A glutamate on a helix of the Brucella phage tail assembly protein lies at the heart of this site, where the CDR1 and CDR2 loops of a nanobody meet it.

Target: MKTIQLDYPIEIDGKRIDALVLHRPKAKDMIAIGDHLPKIMALKDGDEDNAANMNADMFRAMVAFVGTLSDIGEVAAMELDFKDLIKGVEEATEVLGEPEASDGEEKTGA

Starting nanobody: QVQLVESGGGLVQPGRSLRLSCAASGYISGISPRAWYRQAPGKQRELVASIHLFDITDYADSVKGRFTISRDNGKNTVYLQMNSLKPEDTAVYYCNVGSERYWGQGTQVTVSS

Predicted starting complex, target first:
Amino acid sequence: MKTIQLDYPIEIDGKRIDALVLHRPKAKDMIAIGDHLPKIMALKDGDEDNAANMNADMFRAMVAFVGTLSDIGEVAAMELDFKDLIKGVEEATEVLGEPEASDGEEKTGA
Amino acid sequence: QVQLVESGGGLVQPGRSLRLSCAASGYISGISPRAWYRQAPGKQRELVASIHLFDITDYADSVKGRFTISRDNGKNTVYLQMNSLKPEDTAVYYCNVGSERYWGQGTQVTVSS
């Protein structure tokens, strides 16, 4: 579980959200975001400066990804500042893609 | 498995510039943020600058307008251009990748007359 403080807190239905708490996905989470994963994973290969990746479909995928893995839902995630959404995506992809590495201590290069 | 090596630190006079480089060995995801932190003697390590997806950047208030973070994904390298250096910028500067996951060994920057 990883907590990200929002630079720009939001308010949804009188409830203040000032942090994202990203969790490890359950099977239901992967079903909910599965159709979005190919778009998100394309960013890992360094194509983020391609103008074709700066489109509404990509941003909807990001909203679904962050909203699901933080449990705030897509409606709340649509209200995030874009910088905060980006940081949420970055952390959420580490939760999905990291088989080891962060189990306690920092790693030193050999 | 990822090794980060900083370079470019040194002793300089106030008002001068330095450019730090951080070369990474091994694969770094295009999504992973890159950052520079610094730690002055007796102080906690603090974020100086970070660069994110779509080159969205953040800076500590104390360095805004003077420092610029950039990256070259083709060279697997992140940079920190430090202009108008002040004595309070004296610290060990650390390269970071992956939201505190990978750290370099640090490079000393000293700003003194």
């Amino acid at each position: 579980m990883k907590t990200i403080q929002l630079d720009y807190p939001i308010e949804i239905d009188g409830k203040r959200i000032d942090a994202l708490v990203l969790h490890r996905p359950k099977a239901k989470d992967m079903i909910a975001i599965g159709d979005h994963l190919p778009k998100i994973m394309a960013l890992k290969d360094g194509d983020e400066d391609n103008a074709a990746n700066m489109n509404a479909d990509m941003f909807r995928a990001m909203v679904a990804f962050v909203g699901t893995l933080s449990d705030i839902g897509e409606v709340a995630a649509m209200e995030l500042d874009f910088k905060d959404l980006i940081k949420g995506v970055e952390e959420a992809t580490e939760v999905l893609g990291e088989p080891e590495a962060s189990d306690g201590e920092e790693k030193t290069g050999a | 498995q990822v090794q980060l090596v900083e370079s470019g630190g040194g002793l300089v006079q106030p008002g001068r510039s330095l450019r730090l480089s951080c070369a990474a060995s091994g694969y770094i995801s295009g999504i992973s943020p890159r950052a520079w932190y610094r730690q002055a003697p007796g102080k906690q390590r603090e974020l100086v600058a970070s660069i994110h997806l779509f080159d969205i950047t953040d800076y500590a208030d104390s360095v805004k307008g003077r420092f610029t973070i950039s990256r070259d994904n083709g060279k697997n390298t992140v940079y920190l251009q430090m202009n108008s250096l002040k004595p309070e910028d004296t610290a060990v500067y650390y390269c970071n990748v992956g939201s505190e996951r990978y750290w370099g060994q640090g490079t000393q920057v000293t700003v003194s007359s």

That glutamate is target Glu90, which hydrogen-bonds to binder His52. Nearby, binder Leu53 and Phe54 cover a hydrophobic patch that includes target Leu43, Phe59, Phe82 and Ile86. Numbering runs sequentially along each chain, and every change is in the binder. All structures and outcomes come from comparing computed predictions, not from measurement.

Problem 1. Suppose we change Ser29 to Thr, Gly30 to Ala and Leu53 to Asn. Would that upgrade predicted binding?

Solution. No, a downgrade. Asn53 hydrogen-bonds to target Glu90 but gives up leucine's packing against target Leu43, Ile86 and Val89, while Ala30 loses the backbone bond to target Lys44. Either loss could matter.

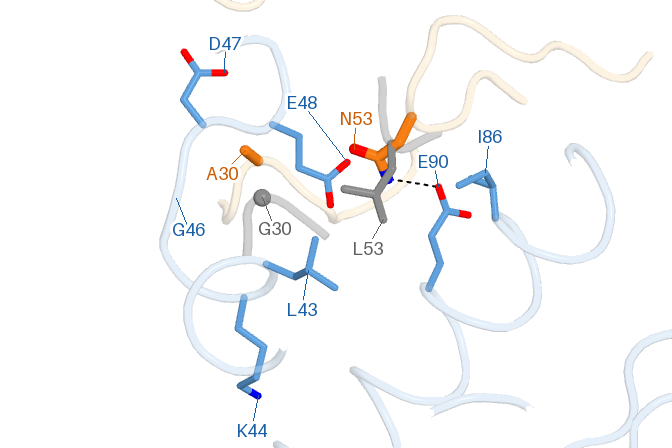
Leu53 to Asn and Gly30 to Ala near target Leu43, Lys44 and Glu90, with old side chains gray, new ones orange and target residues blue. Each close-up shows one of several predicted models, with close polar atoms joined by dashes; a bond that most other predictions lack is treated as absent in the text.

Problem 2. Is changing Ser29 to Tyr, Pro33 to Asn and Phe54 to Lys harmful or helpful to the modelled complex?

Solution. Harmful. Tyr29 gains packing on target Met41, but Lys54 loses the ring's contacts with target Phe59, Met62 and Ile86. A charge probably suits this oily patch poorly.

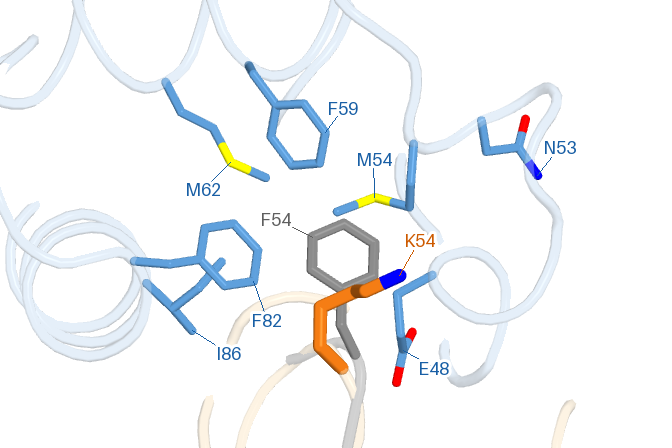
Phe54 to Lys near target Met54, Phe59 and Phe82.

Problem 3. Is changing Leu53 to Arg, Phe54 to Ile and Arg101 to Glu a predicted upgrade?

Solution. No, a large downgrade, with no reliable pose. Altering both hydrophobic residues may contribute, as may reversing the charge that paired with target Glu98.

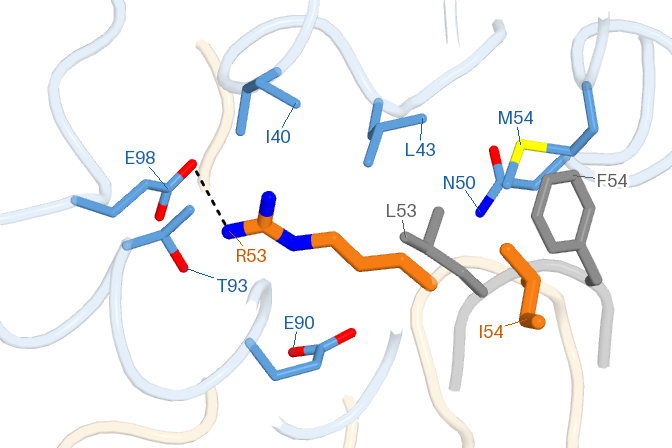
Phe54 to Ile and Leu53 to Arg, with target Leu43, Met54 and Glu90.

Problem 4. Suppose we change Tyr27 to Phe, Gly30 to Ala and Asp58 to Trp. Would predicted binding improve?

Solution. No, it declines. Ala30 keeps its backbone bond to target Lys44 this time, but Phe27 lacks the hydroxyl that also bonded there. Trp58 forfeits salt bridges to target Lys83 and Lys87, a plausible cost.

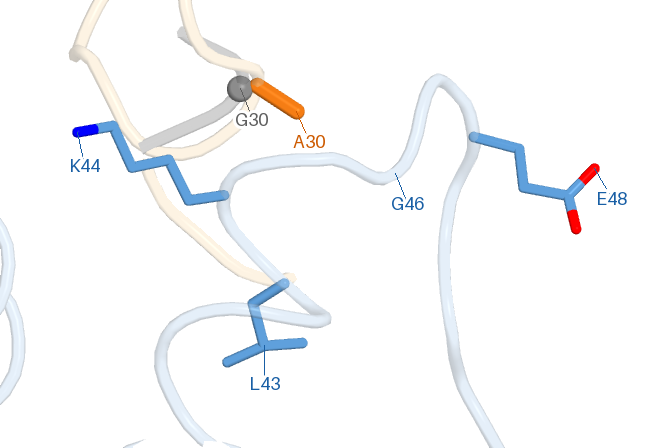
Gly30 to Ala near target Leu43 and Lys44.

Problem 5. Is changing Gly30 to Tyr, His52 to Lys and Gly98 to Glu expected to harm or help the complex?

Solution. To harm it greatly. The binder cannot be placed with confidence. Tyrosine may crowd the target loop at Lys44, and the new glutamate may repel target Glu94.

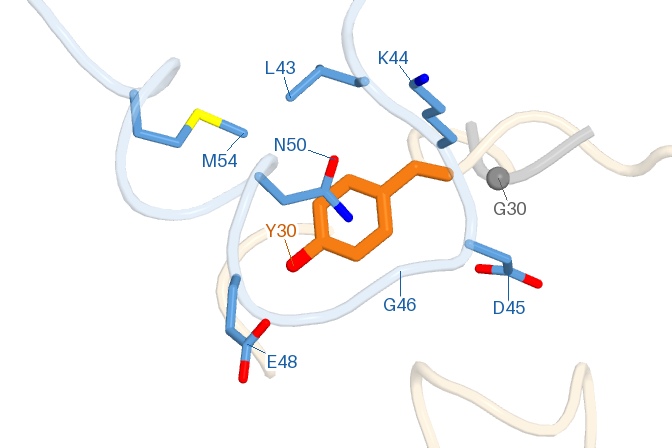
Gly30 to Tyr, with target Lys44, Asp45 and Gly46.

Problem 6. Is changing Ile31 to Tyr, Ser32 to Lys and Phe54 to Arg an upgrade?

Solution. No, a predicted downgrade. Lys32 pairs with target Glu94, but of phenylalanine's partners Arg54 retains only target Met54. Lost hydrophobic packing seems to outweigh new salt bridges.

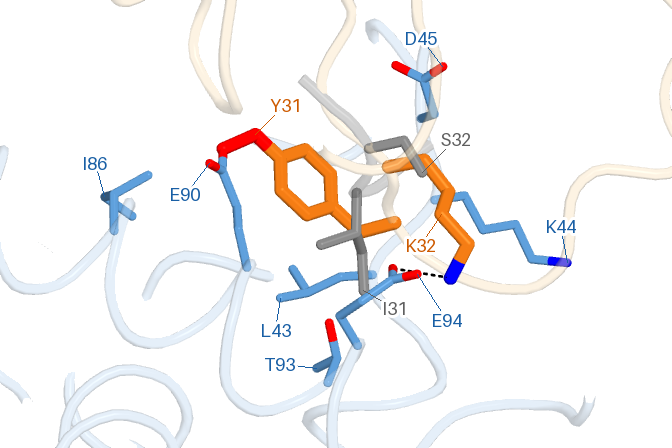
Ile31 to Tyr and Ser32 to Lys near target Leu43, Glu90 and Glu94.

Problem 7. Suppose we change Ser29 to Thr, Leu53 to Met and Gly98 to Leu. Would that upgrade predicted binding?

Solution. No, a downgrade. Met53 preserves most of leucine's packing, yet binder positions 53, 54 and 71 all lose contacts with target Glu48, which may explain the decline.

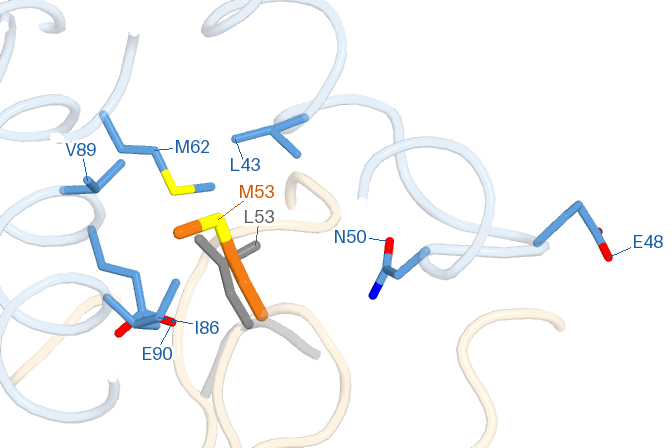
Leu53 to Met near target Leu43, Glu48 and Ile86.

Problem 8. Is changing Arg34 to Lys, His52 to Arg and Asp55 to Gly harmful or helpful to the modelled complex?

Solution. Harmful. Arg52 forms a salt bridge with target Glu90, but binder Tyr27 and Gly30 lose their bonds to target Lys44. The longer side chain may be accommodated at CDR1's expense.

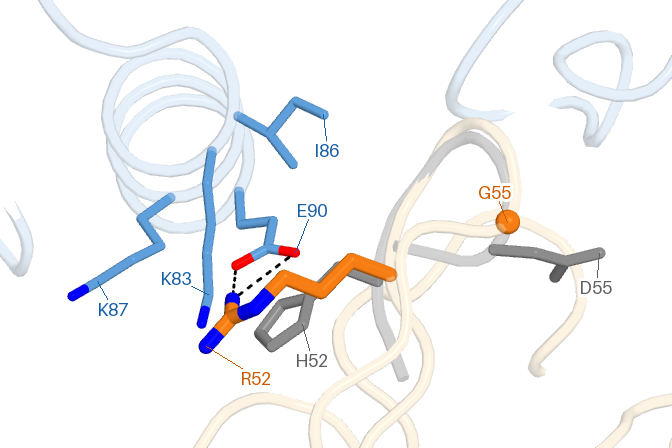
His52 to Arg and Asp55 to Gly, with target Lys87 and Glu90.

Problem 9. Is changing Tyr27 to Trp, His52 to Trp and Ile56 to Glu a predicted upgrade?

Solution. No, a steep downgrade that leaves the pose uncertain. Tryptophan may be too bulky for histidine's place against target Lys87 and Glu90, though this round cannot separate the changes.

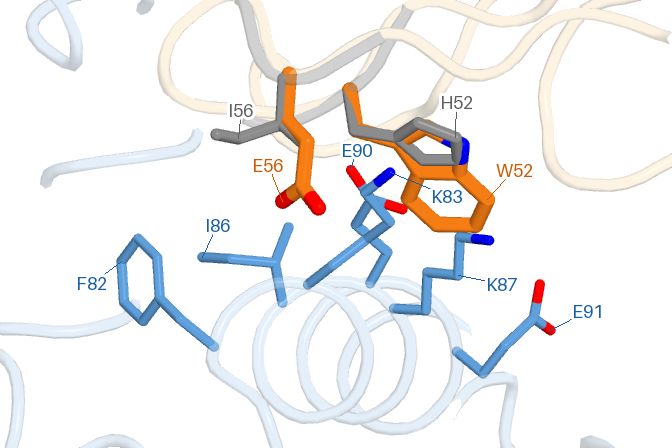
His52 to Trp and Ile56 to Glu, overlaid on the earlier pose near target Lys83, Lys87 and Glu90.

Problem 10. Suppose we change Ile31 to Pro, Pro33 to Ser and Asp55 to Gly. Would that upgrade predicted binding?

Solution. Yes, and this replaces the starting nanobody as the best design so far. Pro31 still rests on target Leu43 and Thr93, while Ser33 and Gly55 only graze the target. The binder shifts, giving up bonds to target Lys44 as its Arg34 pairs with target Asp45 and its Ile56 reaches target Ile86. Reshaped loops may be responsible.

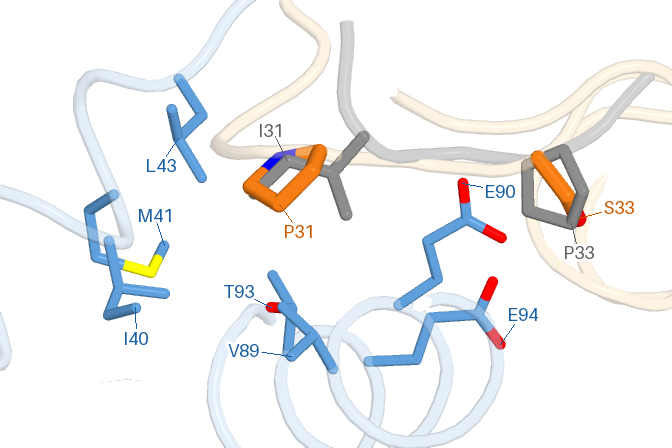
Ile31 to Pro and Pro33 to Ser near target Leu43, Glu90 and Thr93.

Problem 11. Is changing Ser29 to Phe, Ser33 to Pro and His52 to Tyr harmful or helpful to this new complex?

Solution. Neither; it is predicted to be roughly neutral. Phe29 adds packing on target Met41 and Leu96, while Tyr52 keeps histidine's packing without its hydrogen bond to target Glu90. Gains and losses may cancel, and the changes are not kept.

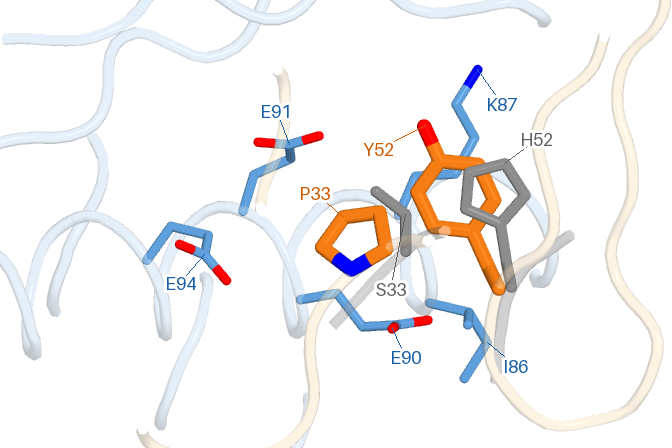
His52 to Tyr and Ser33 to Pro near target Lys87, Glu90 and Glu94.

Problem 12. Is changing Ser33 to Thr, Asp58 to Tyr and Ser99 to Tyr a predicted upgrade?

Solution. No, a large downgrade, and no dependable pose emerges. Tyr58 cannot reproduce the salt bridges to target Lys83 and Lys87, and Tyr99 may not fit where serine bonded to target Lys2 and Glu91.

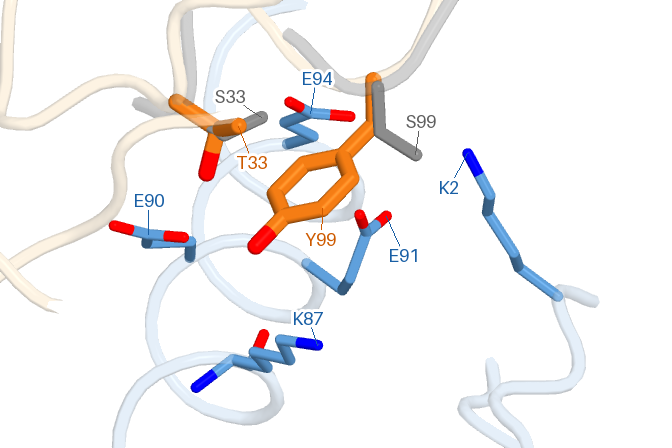
Ser99 to Tyr and Ser33 to Thr, overlaid on the earlier pose near target Lys2, Glu91 and Glu94.

Problem 13. Suppose we change Gly30 to Asp, Phe54 to Asp and Ser99 to Phe. Would predicted binding improve?

Solution. No, it falls sharply, and the new contacts are uncertain. Putting a carboxylate where the ring lay among target Phe59, Met62 and Phe82 is probably costly.

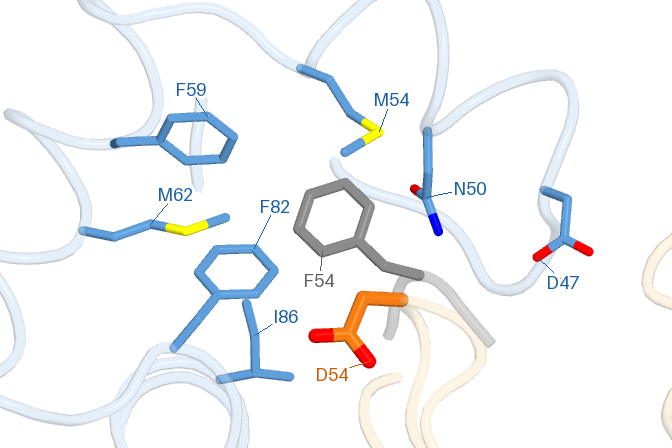
Phe54 to Asp, overlaid on the earlier pose near target Phe59, Met62 and Phe82.

Problem 14. Is changing His52 to Gln, Ile56 to Asp and Tyr102 to Arg harmful or helpful to the modelled complex?

Solution. Very harmful, with no trustworthy placement. Tyr102 had no steady partner, so suspicion falls on losing isoleucine's packing against target Phe82, Lys83 and Ile86, or histidine's fit against target Glu90.

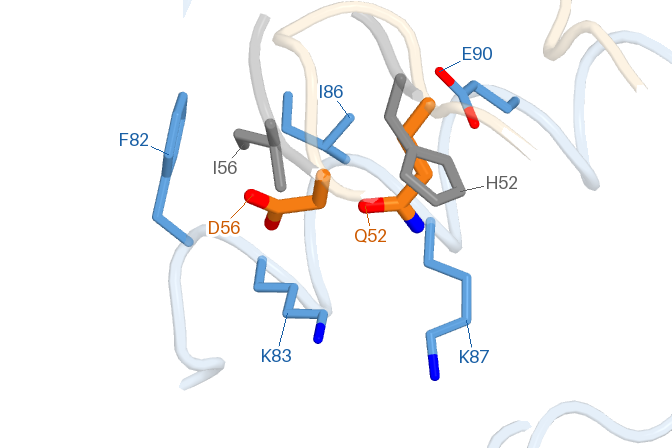
His52 to Gln and Ile56 to Asp, with target Phe82, Ile86 and Glu90.

Problem 15. Is changing Leu53 to Tyr, Ile56 to Leu and Tyr102 to Trp an upgrade?

Solution. Yes, a predicted upgrade, carried forward as the best design so far. Tyr53 keeps contact with target Leu43 and Glu90, adds packing on target Lys44 and Glu48, and bonds to that lysine's backbone. Leu56 stays on target Lys83 and Ile86, Trp102 makes no steady contact, and binder Ser29 and Gly30 gain bonds to the target backbone. A ring with a polar tip plausibly suits this edge of the patch, though its effect is not isolated.

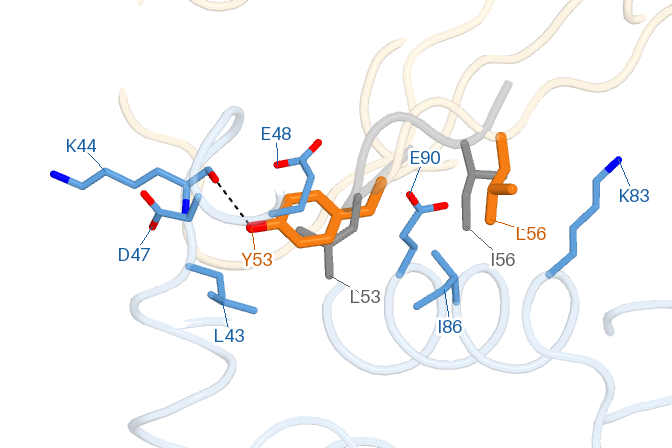
Leu53 to Tyr and Ile56 to Leu near target Leu43, Lys44 and Ile86.

Problem 16. Suppose we change Ser33 to Gly, Arg34 to Lys and Tyr53 to Leu. Would that upgrade predicted binding?

Solution. No, a downgrade. Lys34 still pairs with target Asp45, but Leu53 loses the contacts with target Lys44 and Glu48, and the pose shifts. This supports a role for tyrosine without proving it.

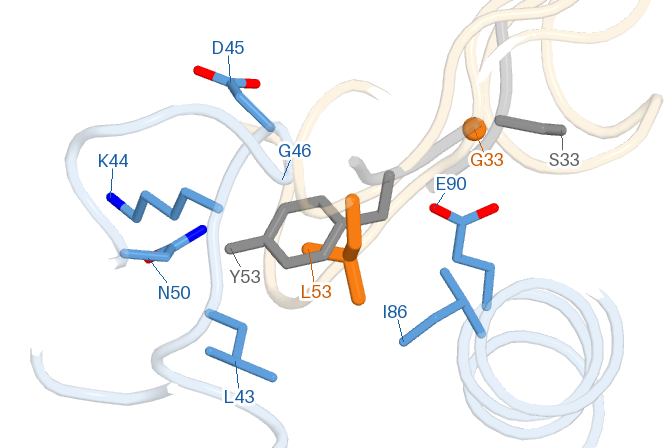
Tyr53 to Leu and Ser33 to Gly near target Leu43, Lys44 and Glu90.

The best design overall comes from round 15: QVQLVESGGGLVQPGRSLRLSCAASGYISGPSSRAWYRQAPGKQRELVASIHYFGLTDYADSVKGRFTISRDNGKNTVYLQMNSLKPEDTAVYYCNVGSERWWGQGTQVTVSS

It carries Pro31, Ser33, Tyr53, Gly55, Leu56 and Trp102 and is predicted to bind better than the start, with moderate confidence in its interface.

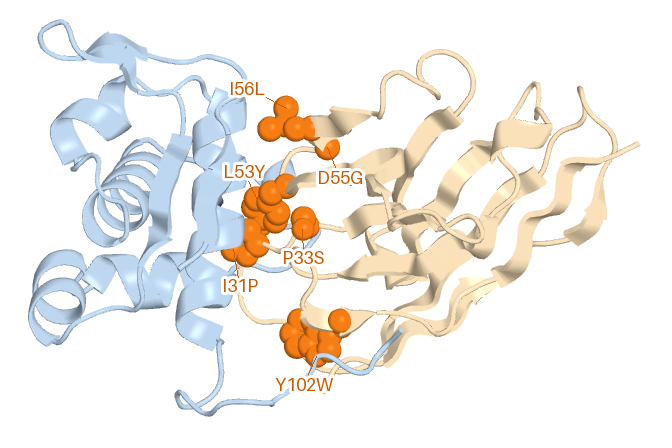
The final complex, with the target pale blue, the binder pale orange and changed side chains as orange spheres.

The predictions favor an interface built on binder CDR2: Phe54 in the hydrophobic patch, Tyr53 reaching the target loop at Lys44, leucine or isoleucine at 56, and His52 against target Glu90, where tyrosine also appears tolerable. Around these, they favor binder Asp58 facing target Lys83 and Lys87, a positive residue at 34 facing target Asp45, and small residues at 30 and 99. Because changes always came in groups, the cautions are inferences: avoid charge at binder positions 52, 53, 54 and 56, aromatic replacements for Asp58, and bulk at 30 or 99.